A phenylalanine on a strand, accompanied by isoleucines, valines and loop prolines, marks this largely hydrophobic site on the phosphatidylglycerol/phosphatidylinositol transfer protein of Funneliformis. The binder is a nanobody, and numbering runs sequentially along each chain. All structures are computed, so every effect on binding is predicted rather than measured.

Target sequence: MVNAVPHKRTTSFGACPPPEGSHTQIPVLQVSLSTDPPVAGQKDAFTVSGKFTKDVTDQTKLVIAFVDIIGKKPIQDPTTVPACTGSGCPIKAGDQYTQTVEVQAPENLPVTYALVVGVGNSIPDPLGCAFAIV

Starting nanobody: EVQLVESGGGLVQPGRSLTLSCAASGFTVSTNTMGWYRQAPGKQRELVALILPRGPSYADSVKGRFTISRDNAKNSIYLQMNSLRPEDTALYYCAKEKDSPTAIYRGEAEYWGQGTQVTVSS

Backbone model:
Amino acid sequence: MVNAVPHKRTTSFGACPPPEGSHTQIPVLQVSLSTDPPVAGQKDAFTVSGKFTKDVTDQTKLVIAFVDIIGKKPIQDPTTVPACTGSGCPIKAGDQYTQTVEVQAPENLPVTYALVVGVGNSIPDPLGCAFAIV
Amino acid sequence: EVQLVESGGGLVQPGRSLTLSCAASGFTVSTNTMGWYRQAPGKQRELVALILPRGPSYADSVKGRFTISRDNAKNSIYLQMNSLRPEDTALYYCAKEKDSPTAIYRGEAEYWGQGTQVTVSS
Repeated sequence: MVNAVPHKRTTSFGACPPPEGSHTQIPVLQVSLSTDPPVAGQKDAFTVSGKFTKDVTDQTKLVIAFVDIIGKKPIQDPTTVPACTGSGCPIKAGDQYTQTVEVQAPENLPVTYALVVGVGNSIPDPLGCAFAIV
Repeated sequence: EVQLVESGGGLVQPGRSLTLSCAASGFTVSTNTMGWYRQAPGKQRELVALILPRGPSYADSVKGRFTISRDNAKNSIYLQMNSLRPEDTALYYCAKEKDSPTAIYRGEAEYWGQGTQVTVSS
């Protein structure tokens, strides 16, 4: 029998909305969660992966944000960490990038919200982005 | 053919309650994202409440006062509006959202009802 029992919905990540003034599509990250969906006030491990056209360096940041869908504002300050560190940097363009980061979900998390995951730096274009509504 | 028919609007005094209804046909509400929007005279239409299959979300201005719900047997959604204020006066629309997270985020609904008027005044 190949029919699955009803199971929890998994968060479906896809393309981020393009930045204002840009029509360039941001490469889509793959994202998985240790607890899916996240639970308010609890830590959740985000595993973020992809291949990029630029190197990931110790100046590259990984950003994870919980966003209010209706107000379109972060529910809490985004989590920002280095995208790689130490001997794990650099990760060369074309090579597989994978990082897991623990993020504490907001305590005031609404039942449905948006998740934004970005990899990039202070330059105008990010290396990758993922967007989901939970 | 998709249709959304709102009802339940009216004139009420501040502090009172109303329940808006939206009967849907041509699709199943239980598997679609639905929203309530409102538009006051001279203002842009704003999203008030959103209900996804997983659950609801609300604008800050109505949290704790308004509740969106659905009745799958009647293929309908509702907006329970408690503690109404004069600033809640608006034409209220039921909407079917597109099946796209980015379209939902941008407020680009696929189908709209004709609206039901809510007026809150002494």

Initially, the binder's CDR3 covers target F131 and its neighbors with P101, T102, I104 and Y105. In CDR2, L52 and R54 meet target T112 and V134, while framework L47 rests on target I70.

Replacing R with Y at position 54 has a predicted consequence for complex formation: a loss. The arginine lies against target V134, and with tyrosine the binder has no reliable placement. A rigid ring may fit poorly where a flexible chain sits.

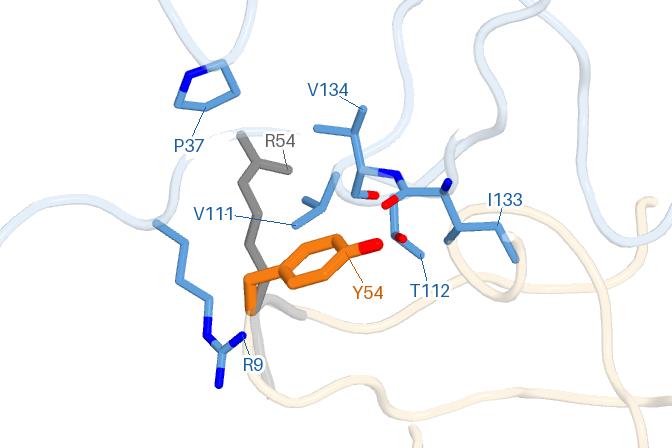
R to Y at position 54, overlaid on the earlier pose, with the old side chain gray, the new one orange and target residues, including V111 and V134, blue. The close-ups each come from a single predicted structure, whose polar contacts are dashed; the discussion ignores those that don't recur across predictions.

Changing R to I at position 54 and R to Y at position 106 greatly hurts predicted binding. Binder R54 contacts target V134, while R106 grazes target P17, P18 and K72. No dependable complex forms in the model, and the two effects cannot be separated.

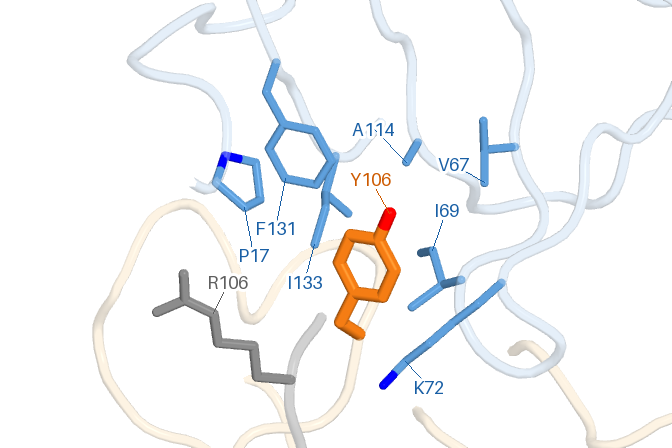
R to Y at position 106, overlaid on the earlier pose near target P17, K72 and F131.

The effect of P to I at position 101 is predicted to be weaker binding. The proline sits against target F131 and I133, and the variant's position is uncertain. Isoleucine is also hydrophobic, so proline's shape or backbone restraint probably matters.

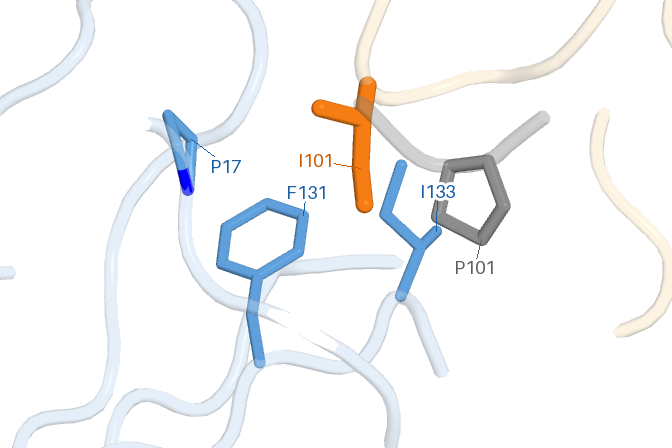
P to I at position 101, overlaid on the earlier pose near target F131 and I133.

For Y to L at position 105, the computed result is essentially no difference. Tyrosine touches target V67, I69, K72 and F131, with a backbone hydrogen bond to K72. Leucine reaches only target P17 and F131, and binder T102 leaves F131. New contacts may compensate: binder S57 meets target I70, and binder K63 forms a salt bridge with target D68.

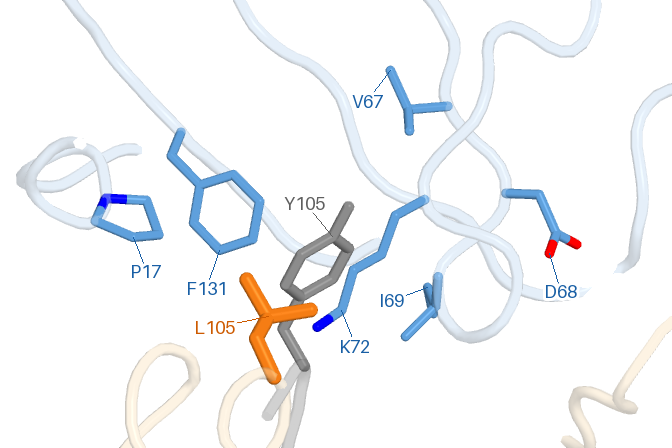
Y to L at position 105, with target P17, V67, I69, K72 and F131.

The change from Y to P at position 105 severely hurts modeled binding, leaving no credible pose. Proline removes the ring that spans target V67, I69 and F131, and may distort the backbone that bonds to target K72.

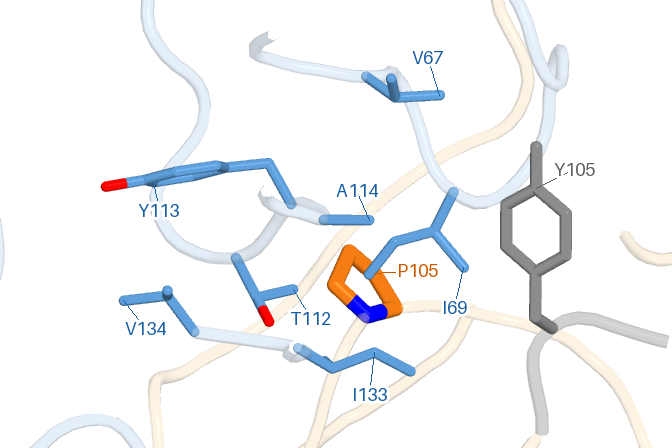
Y to P at position 105, overlaid on the earlier pose near target V67, I69 and A114.

With G to Y at position 55, binding is expected to weaken. This CDR2 glycine skims target V111 and T112, and the variant cannot be placed reliably. The loop may need glycine's flexibility or lack room for a ring.

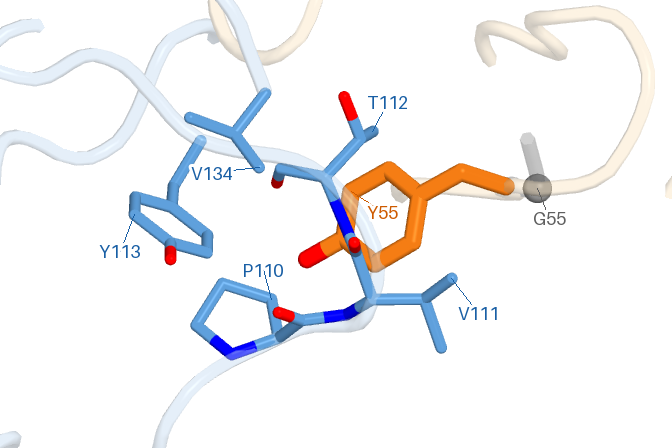
G to Y at position 55, overlaid on the earlier pose near target V111 and T112.

Replacing S with K at position 57 brings a large predicted loss. Serine lightly contacts target D68, I70 and T112. Although lysine could in principle pair with the aspartate, no convincing complex emerges, perhaps because a long, charged chain crowds target I70.

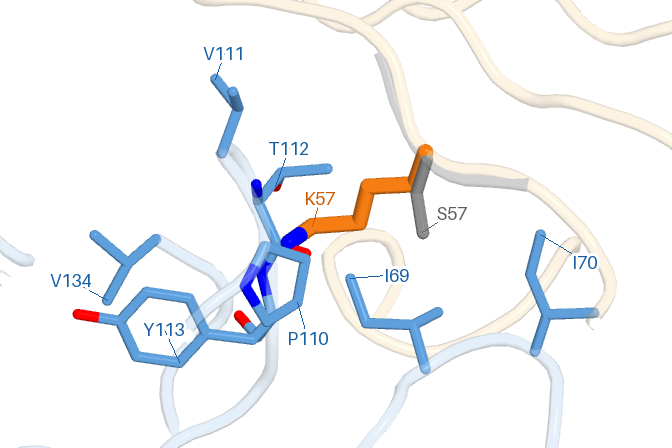
S to K at position 57, overlaid on the earlier pose near target I70 and T112.

Changing I to W at position 104 sharply hurts computed binding. Isoleucine lies against target I133, whereas tryptophan leaves the binder without a settled position, suggesting that the indole is too bulky.

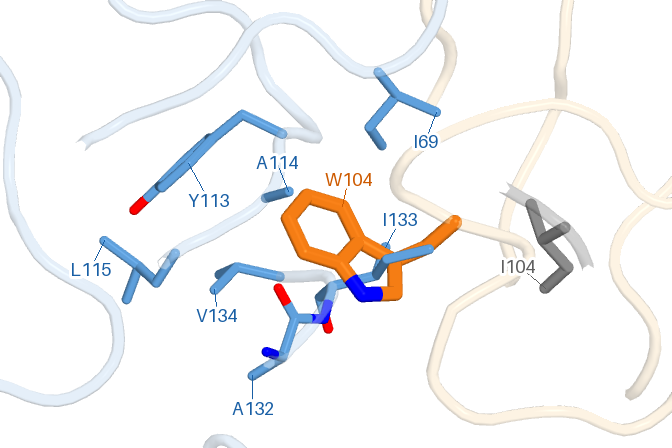
I to W at position 104, overlaid on the earlier pose near target A114 and I133.

The effect of T to V at position 33 is predicted to be much stronger binding. Neither residue at this CDR1 position steadily touches the target, but binder L50 and S57 now meet target I70, and binder L52 gains target I69. Exchanging a hydroxyl for a methyl may help seat CDR2 indirectly. This becomes the best design so far, and V33 is carried forward.

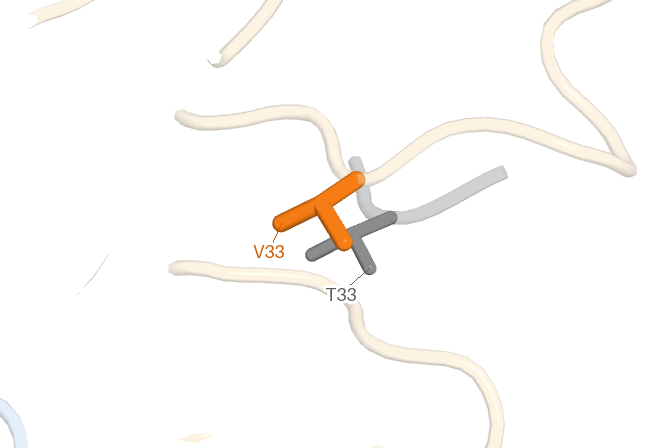
T to V at position 33, with no target residue close enough to be drawn.

On that background, T to I at position 102 gives a large loss in predicted complex formation. Threonine contacts target C16, P17 and F131, while isoleucine reaches only A15. Binder L50, L52 and Y105 also lose target I70, I69 and V67, respectively, which suggests a shift across the interface.

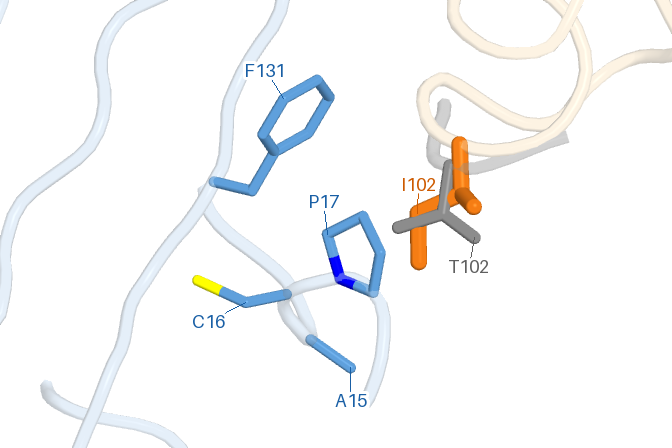
T to I at position 102, with target A15, C16, P17 and F131.

The replacement of T with F at position 102 badly hurts modeled binding. No trustworthy pose remains, possibly because the ring cannot fit where threonine meets target C16, P17 and F131.

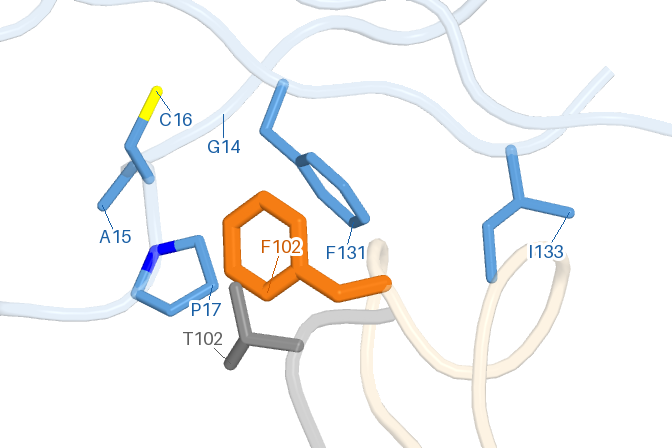
T to F at position 102, overlaid on the earlier pose near target C16, P17 and F131.

With T to P at position 102, binding is expected to strengthen. Proline keeps target P17 and F131 but gives up C16, so added contact does not explain the gain. Its ring may stiffen the loop beside binder P101. The best design so far now carries V33 and P102.

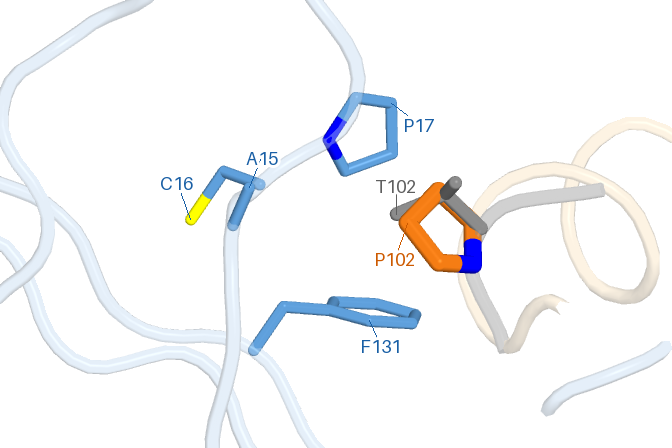
T to P at position 102, with target C16, P17 and F131.

For P to L at position 102, the computed consequence is a large loss. Leucine retains target P17 but loses F131, and binder L50 and S57 leave target I70. One like-charge pairing, binder R54 with target R9, gives way to another, binder D60 with target D68. Hydrophobicity alone appears insufficient here.

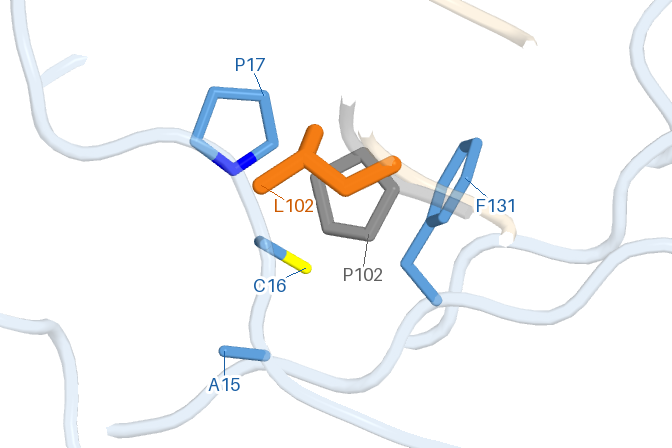
P to L at position 102, with target P17 and F131.

Changing P to W at position 56 and Y to D at position 105 greatly hurts predicted binding, and the pose becomes uncertain. Binder P56 only brushes target V111 and T112, whereas Y105 contacts target P17, V67, I69, K72, A114 and F131. A carboxylate probably suits that mostly nonpolar patch poorly, though the tryptophan may contribute.

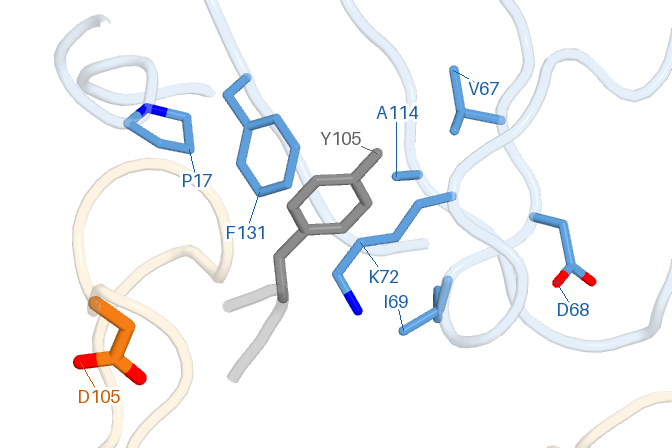
Y to D at position 105, overlaid on the earlier pose near target V67, I69, K72 and F131.

The effect of R to Y at position 106, now made alone, is expected to be much weaker binding. In the best design so far, arginine rests on target P17 and hydrogen-bonds to the backbone of target P18. Tyrosine yields no reliable complex and may be unable to reproduce that geometry.

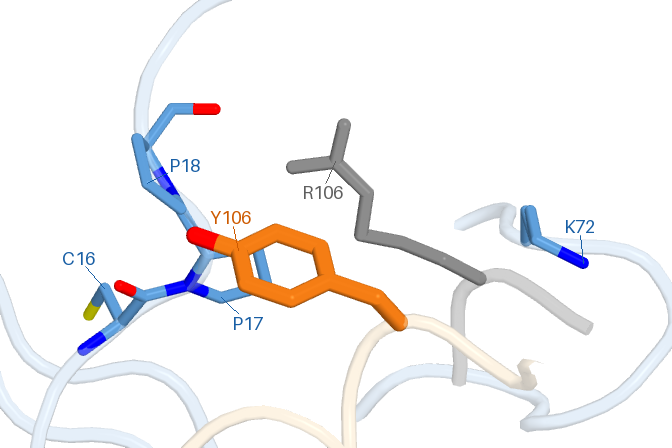
R to Y at position 106, overlaid on the earlier pose near target P17 and P18.

Replacing L with Y at position 52 and G with Q at position 55 produces a large modeled loss. Leucine contacts target T112, and glycine lies at the edge of target V111 and T112. The variant has no well-defined placement, and either larger side chain could be crowding this loop.

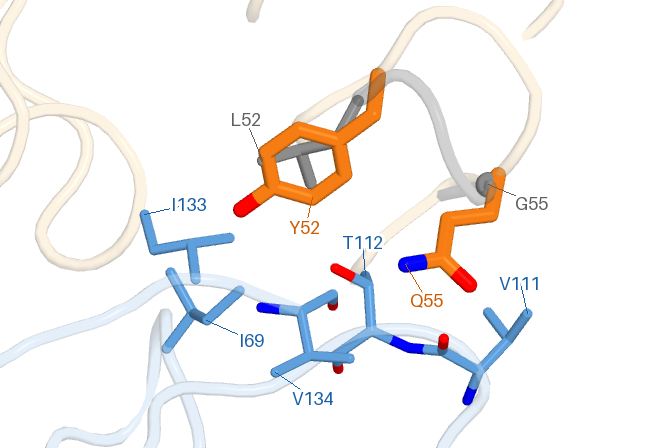
L to Y at position 52 and G to Q at position 55, overlaid on the earlier pose near target V111 and T112.

Changing E to M at position 97 and P to I at position 102 helps predicted binding. Isoleucine keeps target P17 and F131 and adds C16. Binder K63 gains a salt bridge with target D68, while binder R106 stops resting on target P17. This design differs from the earlier, poorly performing I102 design only by M97, so methionine makes the difference between them. Neither residue at position 97 steadily contacts the target, which suggests an effect on CDR3 shape. Both replacements are carried forward.

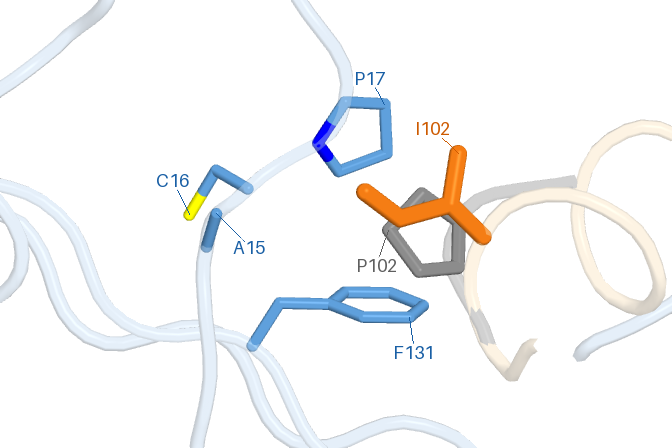
P to I at position 102, with target C16, P17 and F131.

With L to I at position 50 and I to L at position 104, binding is expected to weaken. Binder residue 50 moves from target I70 to I69, and L104 scarcely reaches target I133. Binder Y105 gains I133, but binder L52, S57 and P101 lose target I69, I70 and I133, respectively. Branching seems to matter even at constant size, although neither replacement is isolated.

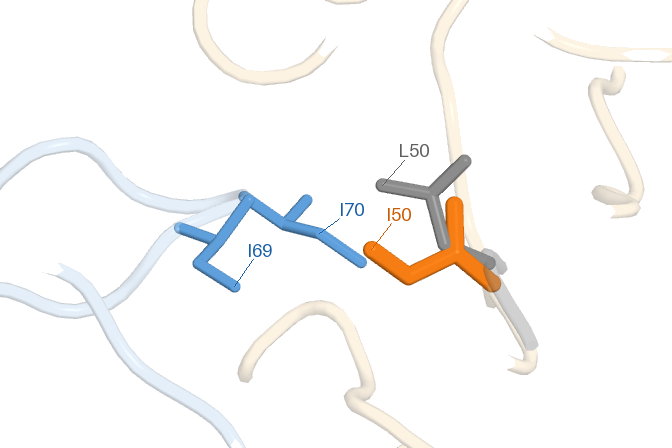
L to I at position 50, with target I69 and I70.

The best design overall combines T to V at position 33, E to M at position 97 and T to I at position 102. It is predicted to bind far better than the starting nanobody, with a confidently modeled interface.

Final nanobody: EVQLVESGGGLVQPGRSLTLSCAASGFTVSTNVMGWYRQAPGKQRELVALILPRGPSYADSVKGRFTISRDNAKNSIYLQMNSLRPEDTALYYCAKMKDSPIAIYRGEAEYWGQGTQVTVSS

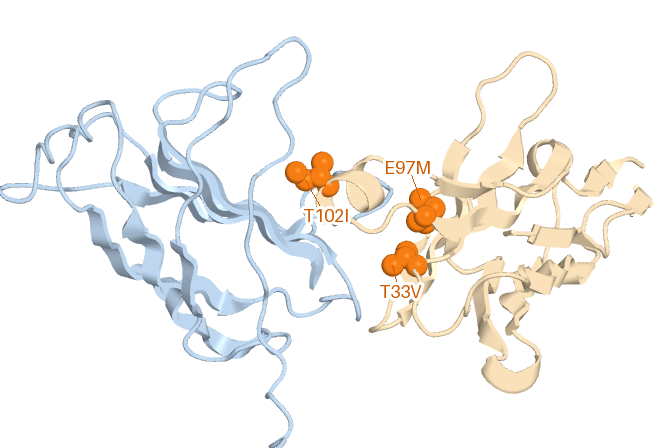
The final complex, with the target pale blue, the binder pale orange and side chains that differ from the start as orange spheres.

The predictions favor a binder that fits closely to two hydrophobic areas. Around target P17, F131 and I133, they favor proline at binder position 101, isoleucine at 104, and either proline at 102 or isoleucine accompanied by M97. Position 105 suits a sizeable hydrophobic side chain, with tyrosine reaching furthest and leucine tolerated. Around target I69 and I70, they favor leucines at binder positions 47, 50 and 52 and a small residue at 57, supported indirectly by V33. Binder R54 and R106 are best retained, as each can hydrogen-bond to the target backbone, while binder D60 and K63 pair with target K73 and D68. The models disfavor added bulk in CDR2, aromatic rings at 102, 104 and 106, leucine at 102, and proline or, less certainly, aspartate at 105.